Amino acid replacements in a minibinder against a flavin reductase

The target was a flavin reductase from Alphaproteobacteria, or possibly one domain of it. The binding site lay along an exposed beta strand and took in neighbouring helices and loops, including both ends of the chain.

Target sequence: MRRLASAVTVITAAHAGRRHGMTATAVTSVSSAPPSLLACINRAAGLHDPLVASGRFCINILYADQSEIAEAFGGKLPNDERFSVGAWAASAGGLPFLREAQASIFCDLDLVTPYGTHSVVIGRISDILVAGHVAPLLYQDGRYTVGLGDGIDWVVPI

Starting minibinder, 93 residues: DFEELLELLQLLMSLLGNMSPEFGKKLFKELEKEFKKFNPDIKLEIGKDSKGKILYYIRISAEILSNEELMKELEQMLRDFIEYFEEKKAKNQ

The predicted pose of the binder on its target:
Amino acid sequence: MRRLASAVTVITAAHAGRRHGMTATAVTSVSSAPPSLLACINRAAGLHDPLVASGRFCINILYADQSEIAEAFGGKLPNDERFSVGAWAASAGGLPFLREAQASIFCDLDLVTPYGTHSVVIGRISDILVAGHVAPLLYQDGRYTVGLGDGIDWVVPI
Amino acid sequence: DFEELLELLQLLMSLLGNMSPEFGKKLFKELEKEFKKFNPDIKLEIGKDSKGKILYYIRISAEILSNEELMKELEQMLRDFIEYFEEKKAKNQ
């Protein structure tokens, strides 16, 4: 069983007509009643203030082969350029989610607690969206599952 | 719990994505039929990725996620479908 805390994610928010996002790796379940999760967000990160102001955010769980997105949102690109990497859609209020994410977890902000350089944020899960890519022959016995978004020619006829 | 549900959903949807488009769509429609009977607030949709390939989506709301009885039933349904899809995948090889 893979834990959510080990997943590479992109946390996204929207505020005042602008999209914000950052890569995060330690998103943890808190409670099942209500369903909720916790993340620690650097208060200096561009995502922080928009997330708090909007009161909504999305956790986009990445596939192993989406490292380009993780890098873009991890500081390789400035905020204004990040959303050019990956296929992003908008939910209510302009909240971005990655169409090709393994899963998108939509959250309403419930608690923000500053601690040192970070805020501990707790979100109530409002919806989850889980996607399955059509990848004919891609996952035949797990070969070449990691490197490709198109998957077509990677499964050698075995 | 929520993490187990998420893992089961990811596995099921990955199995669909590893099937041919024709076969995957057929099985996805079987899922849709059964999930609609189970709870109409579960939404199943077909979309497209950035390259125009088919994506299968399932959306589950907090009303289901916060209901222990519904969660147990949903988890069992997912386990049953995973077993069924594994059997169908093996027969197509």

Nothing was measured: the structures were predicted, and each effect on binding reflects a model's judgement of the interface. Every mutant was made from, and compared with, the best design up to that point, called the parent sequence. At the start, the binder's second strand paired with the target strand spanning S126 to G132, and its first helix lay alongside.

The first mutant carried I60→E, in the binder's second strand, where isoleucine rested against target I128 and shared a backbone hydrogen bond with it. Predicted affinity fell sharply. Glutamate kept the backbone bond but lost the packing, the binder shifted, and binder L65 also came away from I128. A charged group was probably a poor match for this nonpolar spot.

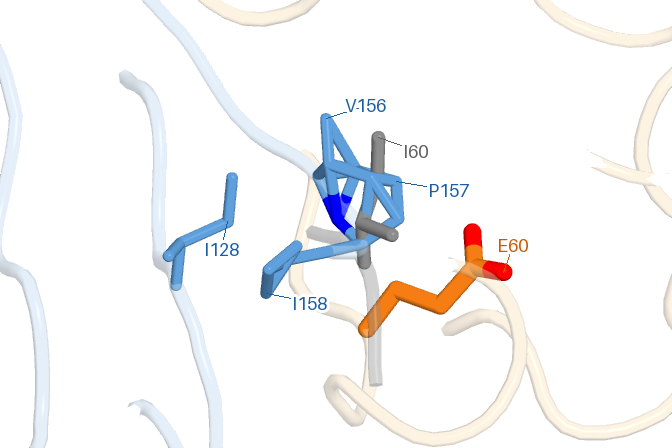
I60→E, with the old side chain in gray, the new one in orange, and target I128, V156, P157 and I158 in blue. Each close-up shows one of several predicted models, with close polar atoms joined by dashes; some don't hold up in repeat predictions, and the text doesn't count them.

In the first helix, L5→A shortened a leucine that only grazed target I128. The replacement was predicted to be tolerated, without gain, and was not kept. Alanine made no lasting contact with the target, which suggests that the leucine had contributed little to the interface.

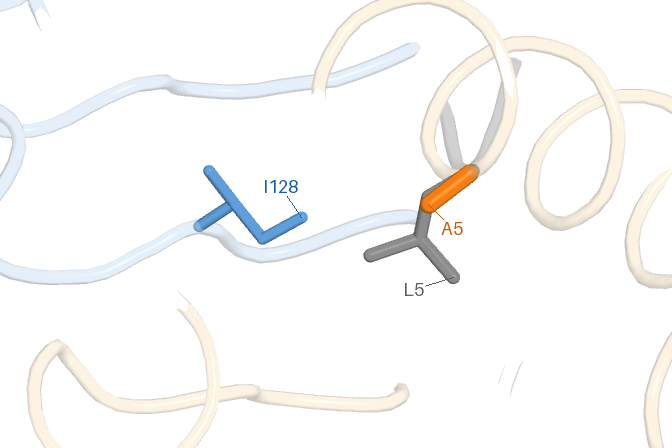
L5→A beside target I128.

E3→Y, in the same helix, replaced a glutamate that hydrogen-bonded to the backbone of target L4 and both bonded to and lay against target S29. This was predicted to impair binding. Tyrosine held on to S29 and added a bond to its backbone, but the L4 bond disappeared, as did the packing of binder I58 against target V130. A carboxylate may suit the target backbone here better than a bulky ring.

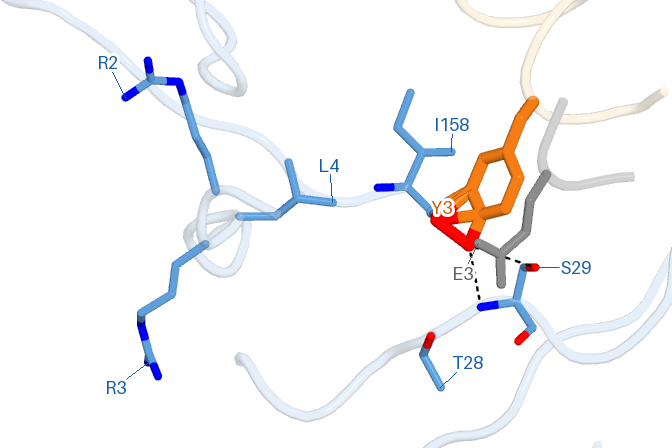
E3→Y with target R2, R3, L4, T28 and S29.

In the first strand, K48→W changed a lysine whose backbone hydrogen-bonded to target R99. Predicted affinity stayed about level, and the parent sequence was retained. Tryptophan lay along the target loop from G149 to I152, and binder Y57 reached target W154, but the R99 bond and one between binder S50 and target E100 were lost. The gains and losses may have cancelled.

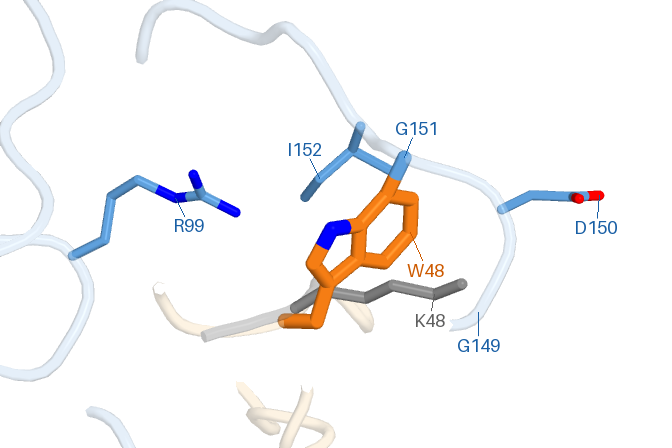
K48→W, with the old binder laid onto the new pose, near target R99 and G149 to I152.

R59→Y altered a second-strand arginine in only light contact with target D127, I128 and L129. Predicted affinity increased, and this mutant became the parent sequence. Tyrosine hydrogen-bonded to D127 and pressed against both it and target P157. The binder shifted, bringing its E45 onto target W154 and drawing its L65 and S66 off target P35. The ring probably helped by offering a broad surface to the target's nonpolar tail while still carrying a polar group.

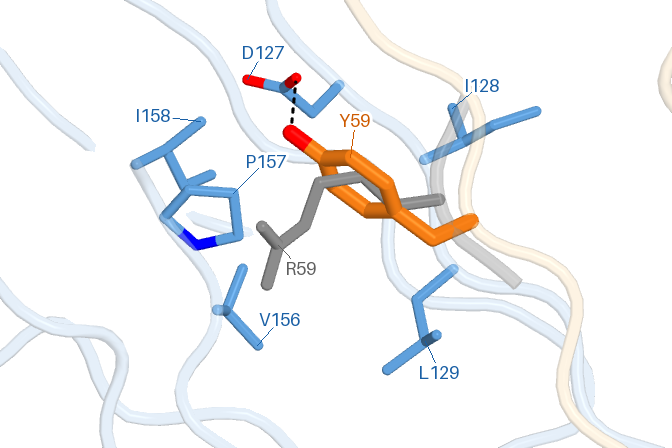
R59→Y among target D127 to L129 and V156 to I158.

Back in the first helix, L9→I swapped a leucine lying against target V130 for its isomer. By the model, the mutant was less likely to bind. Isoleucine still touched V130, but binder M13, one turn along, lost its hold on target V130 and A131. Isoleucine branches closer to the backbone, which may have disturbed the seating of the helix.

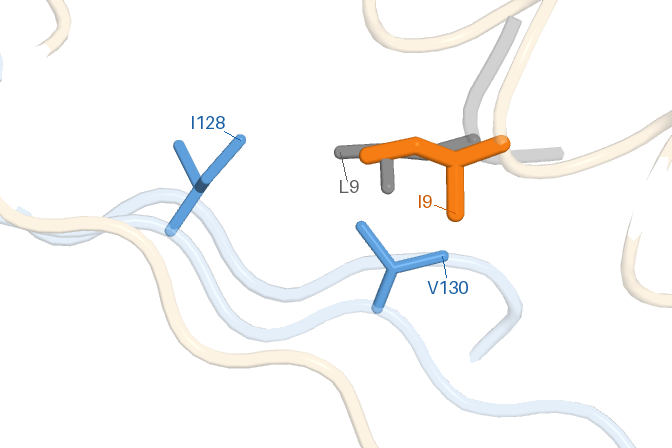
L9→I next to target I128 and V130.

The next mutant combined Q10→L in the first helix with L55→M in the second strand. The glutamine had hydrogen-bonded to target R3 and Q102, and the leucine had leaned on target H133. Together they were predicted to improve binding, and both joined Y59 in the parent sequence. L10 nestled against R3 and Q102 without hydrogen bonds, while M55 spanned H133 and target E100. Exposed hydrogen bonds compete with water, so giving them up may have cost little, and flexible methionine may have fitted better. Neither replacement was tested alone, so the credit cannot be divided.

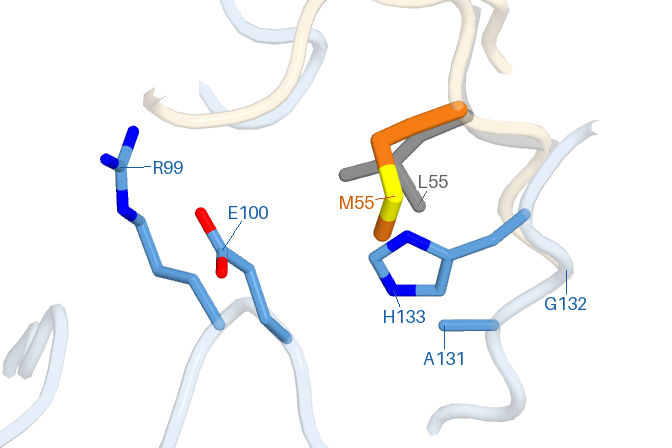
L55→M with target R99, E100 and A131 to H133.

I54→L changed a second-strand residue that sat against target V134 and Y144. Predicted affinity hardly moved, so isoleucine stayed. Leucine kept the V134 contact, added a backbone bond there, and traded Y144 for target L148. This nonpolar patch apparently accommodated either shape.

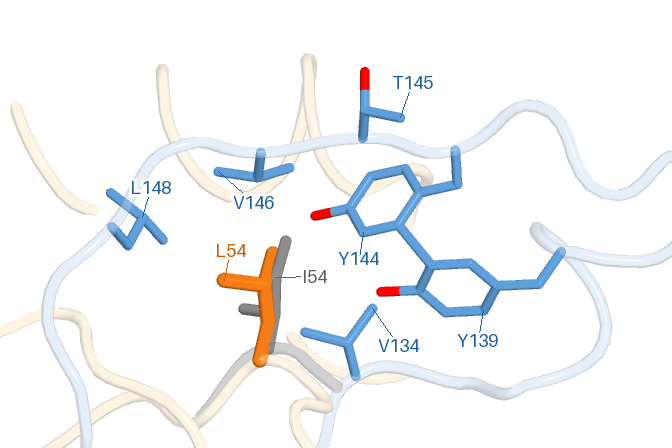
I54→L surrounded by target V134, Y139, Y144 and L148.

In the third helix, A62→K replaced an alanine that touched target S126 and bonded to it backbone to backbone. The change was predicted to be neutral and was not carried forward. Lysine preserved both interactions, as might be expected where the contact depended mostly on the main chain.

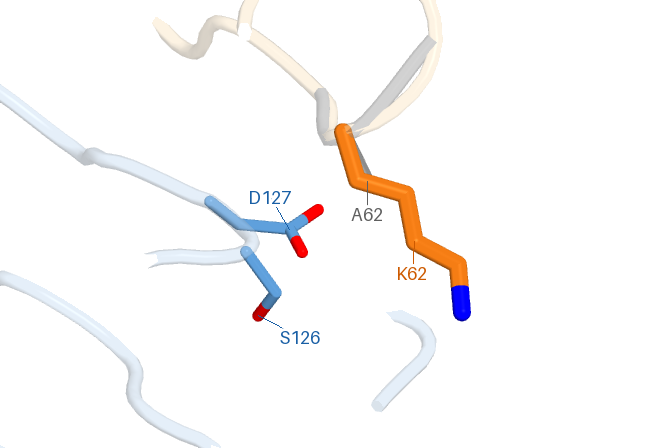
A62→K beside target S126 and D127.

I60→K returned to the isoleucine that packed against target I128 and paired with its backbone. The replacement was predicted to be severely damaging. Lysine kept both kinds of contact, yet the binder shifted: its K43 and E45 left target W154, and its Y57 left target I152. Since both charges fared badly here, the position probably needed a nonpolar side chain, and merely touching I128 was not enough.

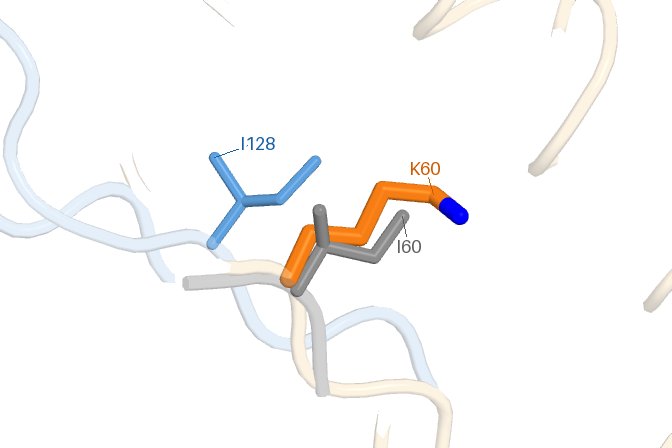
I60→K and target I128.

F2→L in the first helix came with E68→D in the fourth. The phenylalanine had been tucked against target I105, I125 and I128, whereas the glutamate only brushed target A33. Predicted affinity decreased steeply. Leucine reached only I125, aspartate had no stable partner, and binder contacts with target I152 and W154 were lost. Underfilling the isoleucine cluster seems the likelier cause, although the replacements were not separated.

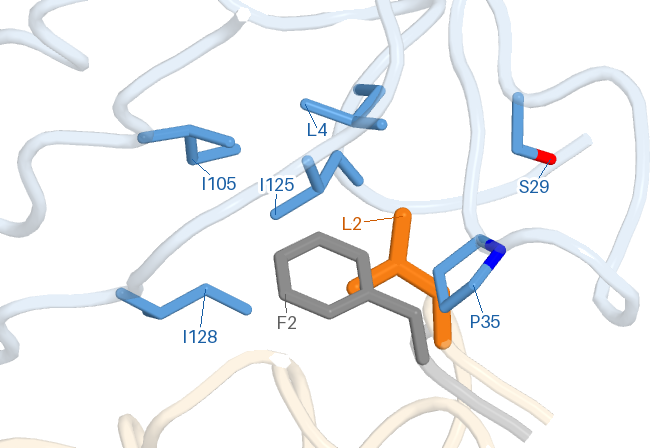
F2→L with target L4, S29, P35, I105, I125 and I128.

G17→F put a side chain on a first-helix glycine whose backbone bonded to that of target A135. This mutant was less likely to bind, by the model. The bond survived, and the ring settled against target H133, V134 and A135. These added contacts do not explain the decline.

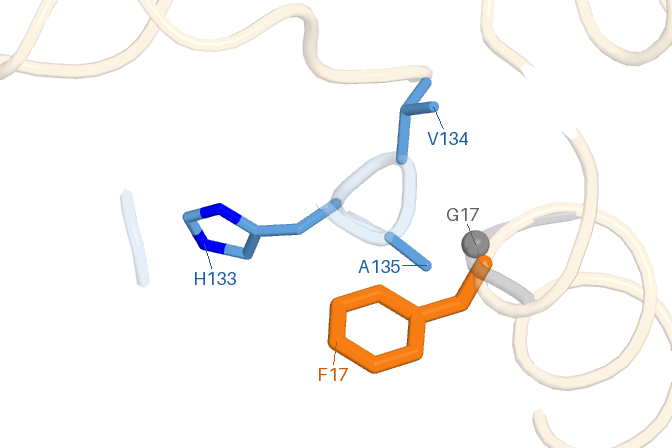
G17→F alongside target H133, V134 and A135.

S20→W and P21→F changed neighbours where a binder loop entered the second helix. The serine had skimmed target L138, and the proline had rested on target V134 and Y144. The pair was predicted to be tolerated but no better, and the parent sequence stood. W20 covered target L137 and L138, while F21 kept the proline's partners and formed a backbone bond with L138. Why this brought no benefit was not evident from the contacts.

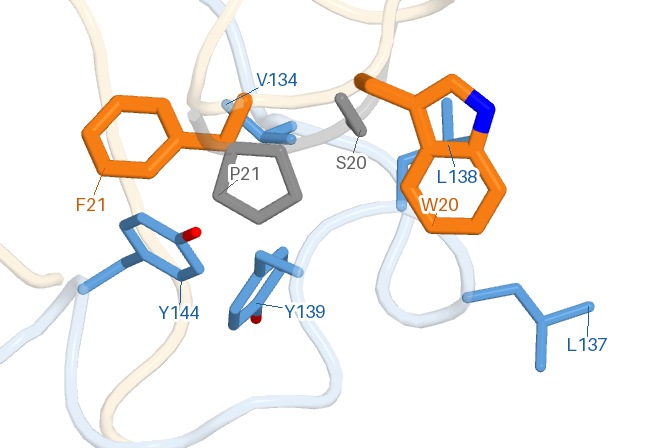
S20→W and P21→F near target V134, L137, L138, Y139 and Y144.

Another mutant joined L6→M in the first helix to G47→M in the first strand. Both old residues had only glancing contacts, the leucine with target I61, A103 and I105, and the glycine with target L148 to G151. Predicted affinity fell. M6 lay against target I128 and V130, but M47 found no steady partner, and binder contacts with target I152 and W154 disappeared. A side chain in place of glycine may have displaced the target's tail, though either replacement could have been responsible.

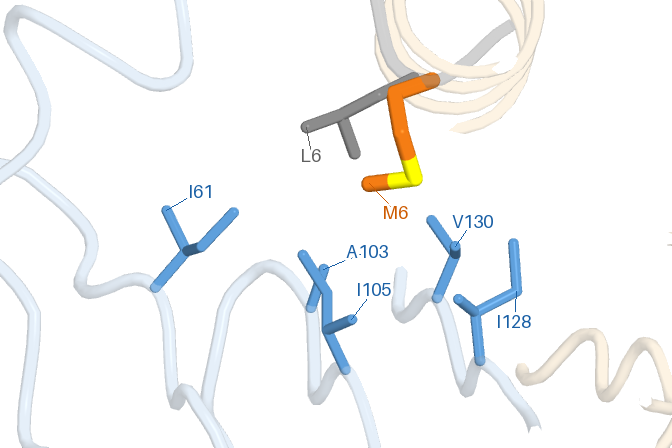
L6→M among target I61, A103, I105, I128 and V130.

Y59→R restored the starting residue at a position where tyrosine now hydrogen-bonded to target D127 and also contacted target L129, W154, V156 and P157. The reversal was predicted to impair binding. Arginine formed a salt bridge with D127 but gave up the packing, and the binder shifted back onto target P35. This supported the inference that nonpolar contact mattered more here than charge pairing.

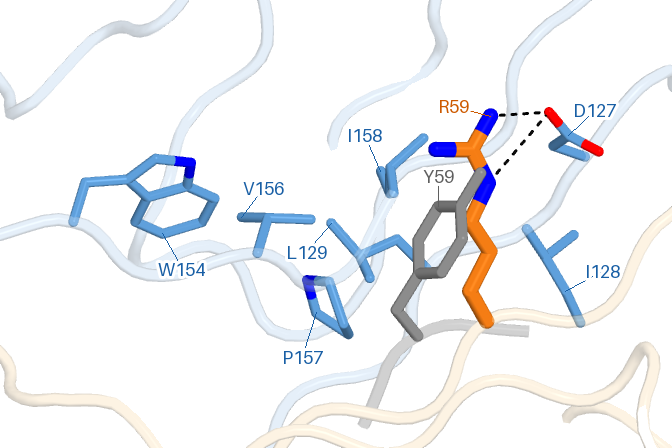
Y59→R with target D127, L129, W154, V156 and P157.

F2→W and Y59→L together changed the phenylalanine on the target's isoleucine cluster and the tyrosine between its strand and tail. Predicted affinity was essentially unchanged, and neither was adopted. W2 retained target I105, I125 and I128, extended to target residues including L4, P35 and L37, and hydrogen-bonded to the backbone of target S31 and S36. L59 lost D127 but still touched target L129, W154 and P157. Each may have been acceptable alone, or a gain from one may have masked a loss from the other.

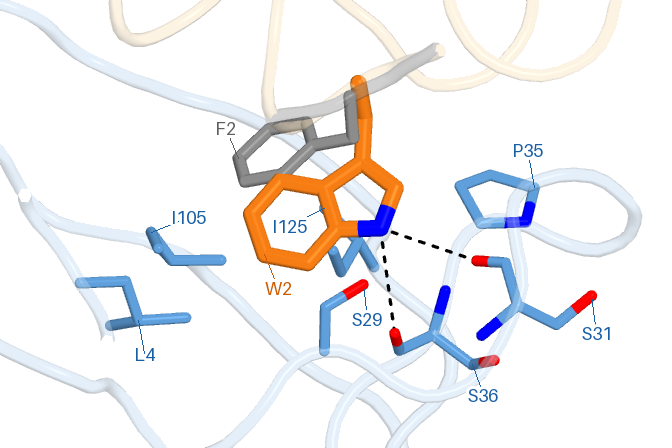
F2→W with target L4, S29, S31, P35, S36, I105 and I125.

E45→F and Y57→L altered the first and second strands, respectively. The glutamate had lain against target G151 and W154, while the tyrosine bonded to the backbone of target R99 and contacted target L129, A131, G151 and I152. The combination was predicted to be damaging. F45 made no sustained contact, and L57 kept L129 and A131 and reached W154 but lost the rest. The missing tyrosine hydrogen bond and a looser hold on the tail are plausible causes that this mutant could not distinguish.

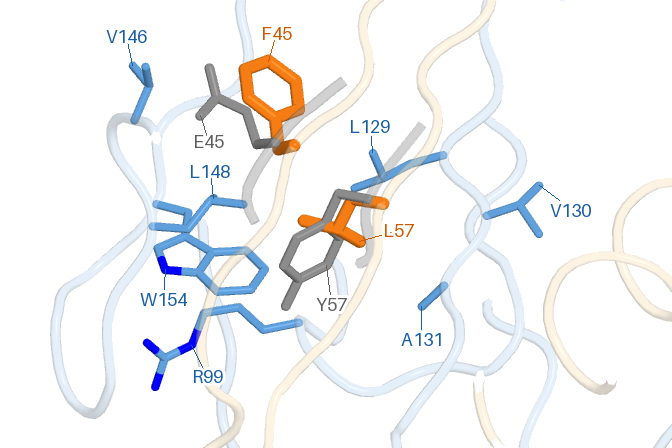
E45→F and Y57→L near target R99, L129, A131, L148 and W154.

The best design overall carried Q10→L, L55→M and R59→Y, and by the model it was far more likely to bind than the starting minibinder.

Final sequence: DFEELLELLLLLMSLLGNMSPEFGKKLFKELEKEFKKFNPDIKLEIGKDSKGKIMYYIYISAEILSNEELMKELEQMLRDFIEYFEEKKAKNQ

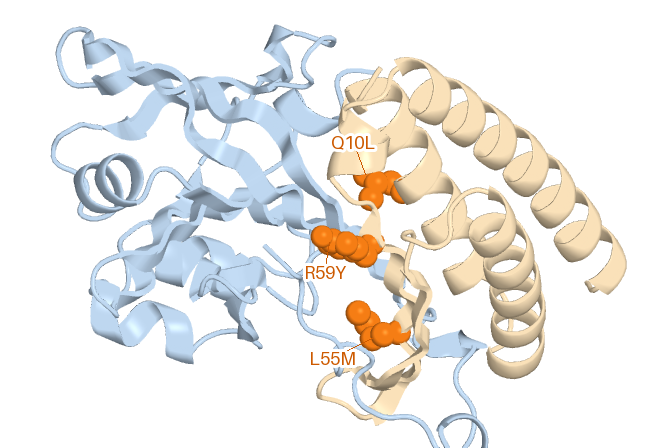
The final complex, with the target in pale blue, the binder in pale orange, and the side chains changed by Q10→L, L55→M and R59→Y as orange spheres.

Taken together, the predictions favored a binder that paired its backbone with the target strand from S126 to G132, through binder positions 56, 58, 60 and 62, and supported that pairing with well-fitted nonpolar side chains. They favored isoleucine at 60 against target I128, leucine at 9 against target V130 and, judging from paired replacements, a large aromatic residue at 2 in the isoleucine cluster. Tyrosine was preferred over arginine at 59, where it linked the target's strand to its tail. Leucine at 10 and methionine at 55 were favored together, and glutamate at 3, glycine at 17 and the pair of E45 and Y57 were better left in place.

The predictions argued most clearly against a charge at binder position 60. Several disfavored mutants also lost contact with target I152 and W154, so that region appeared worth preserving. Binder positions 5, 20, 21, 48, 54 and 62 accepted the replacements tried, but extra bulk and extra contacts did not in themselves raise predicted affinity.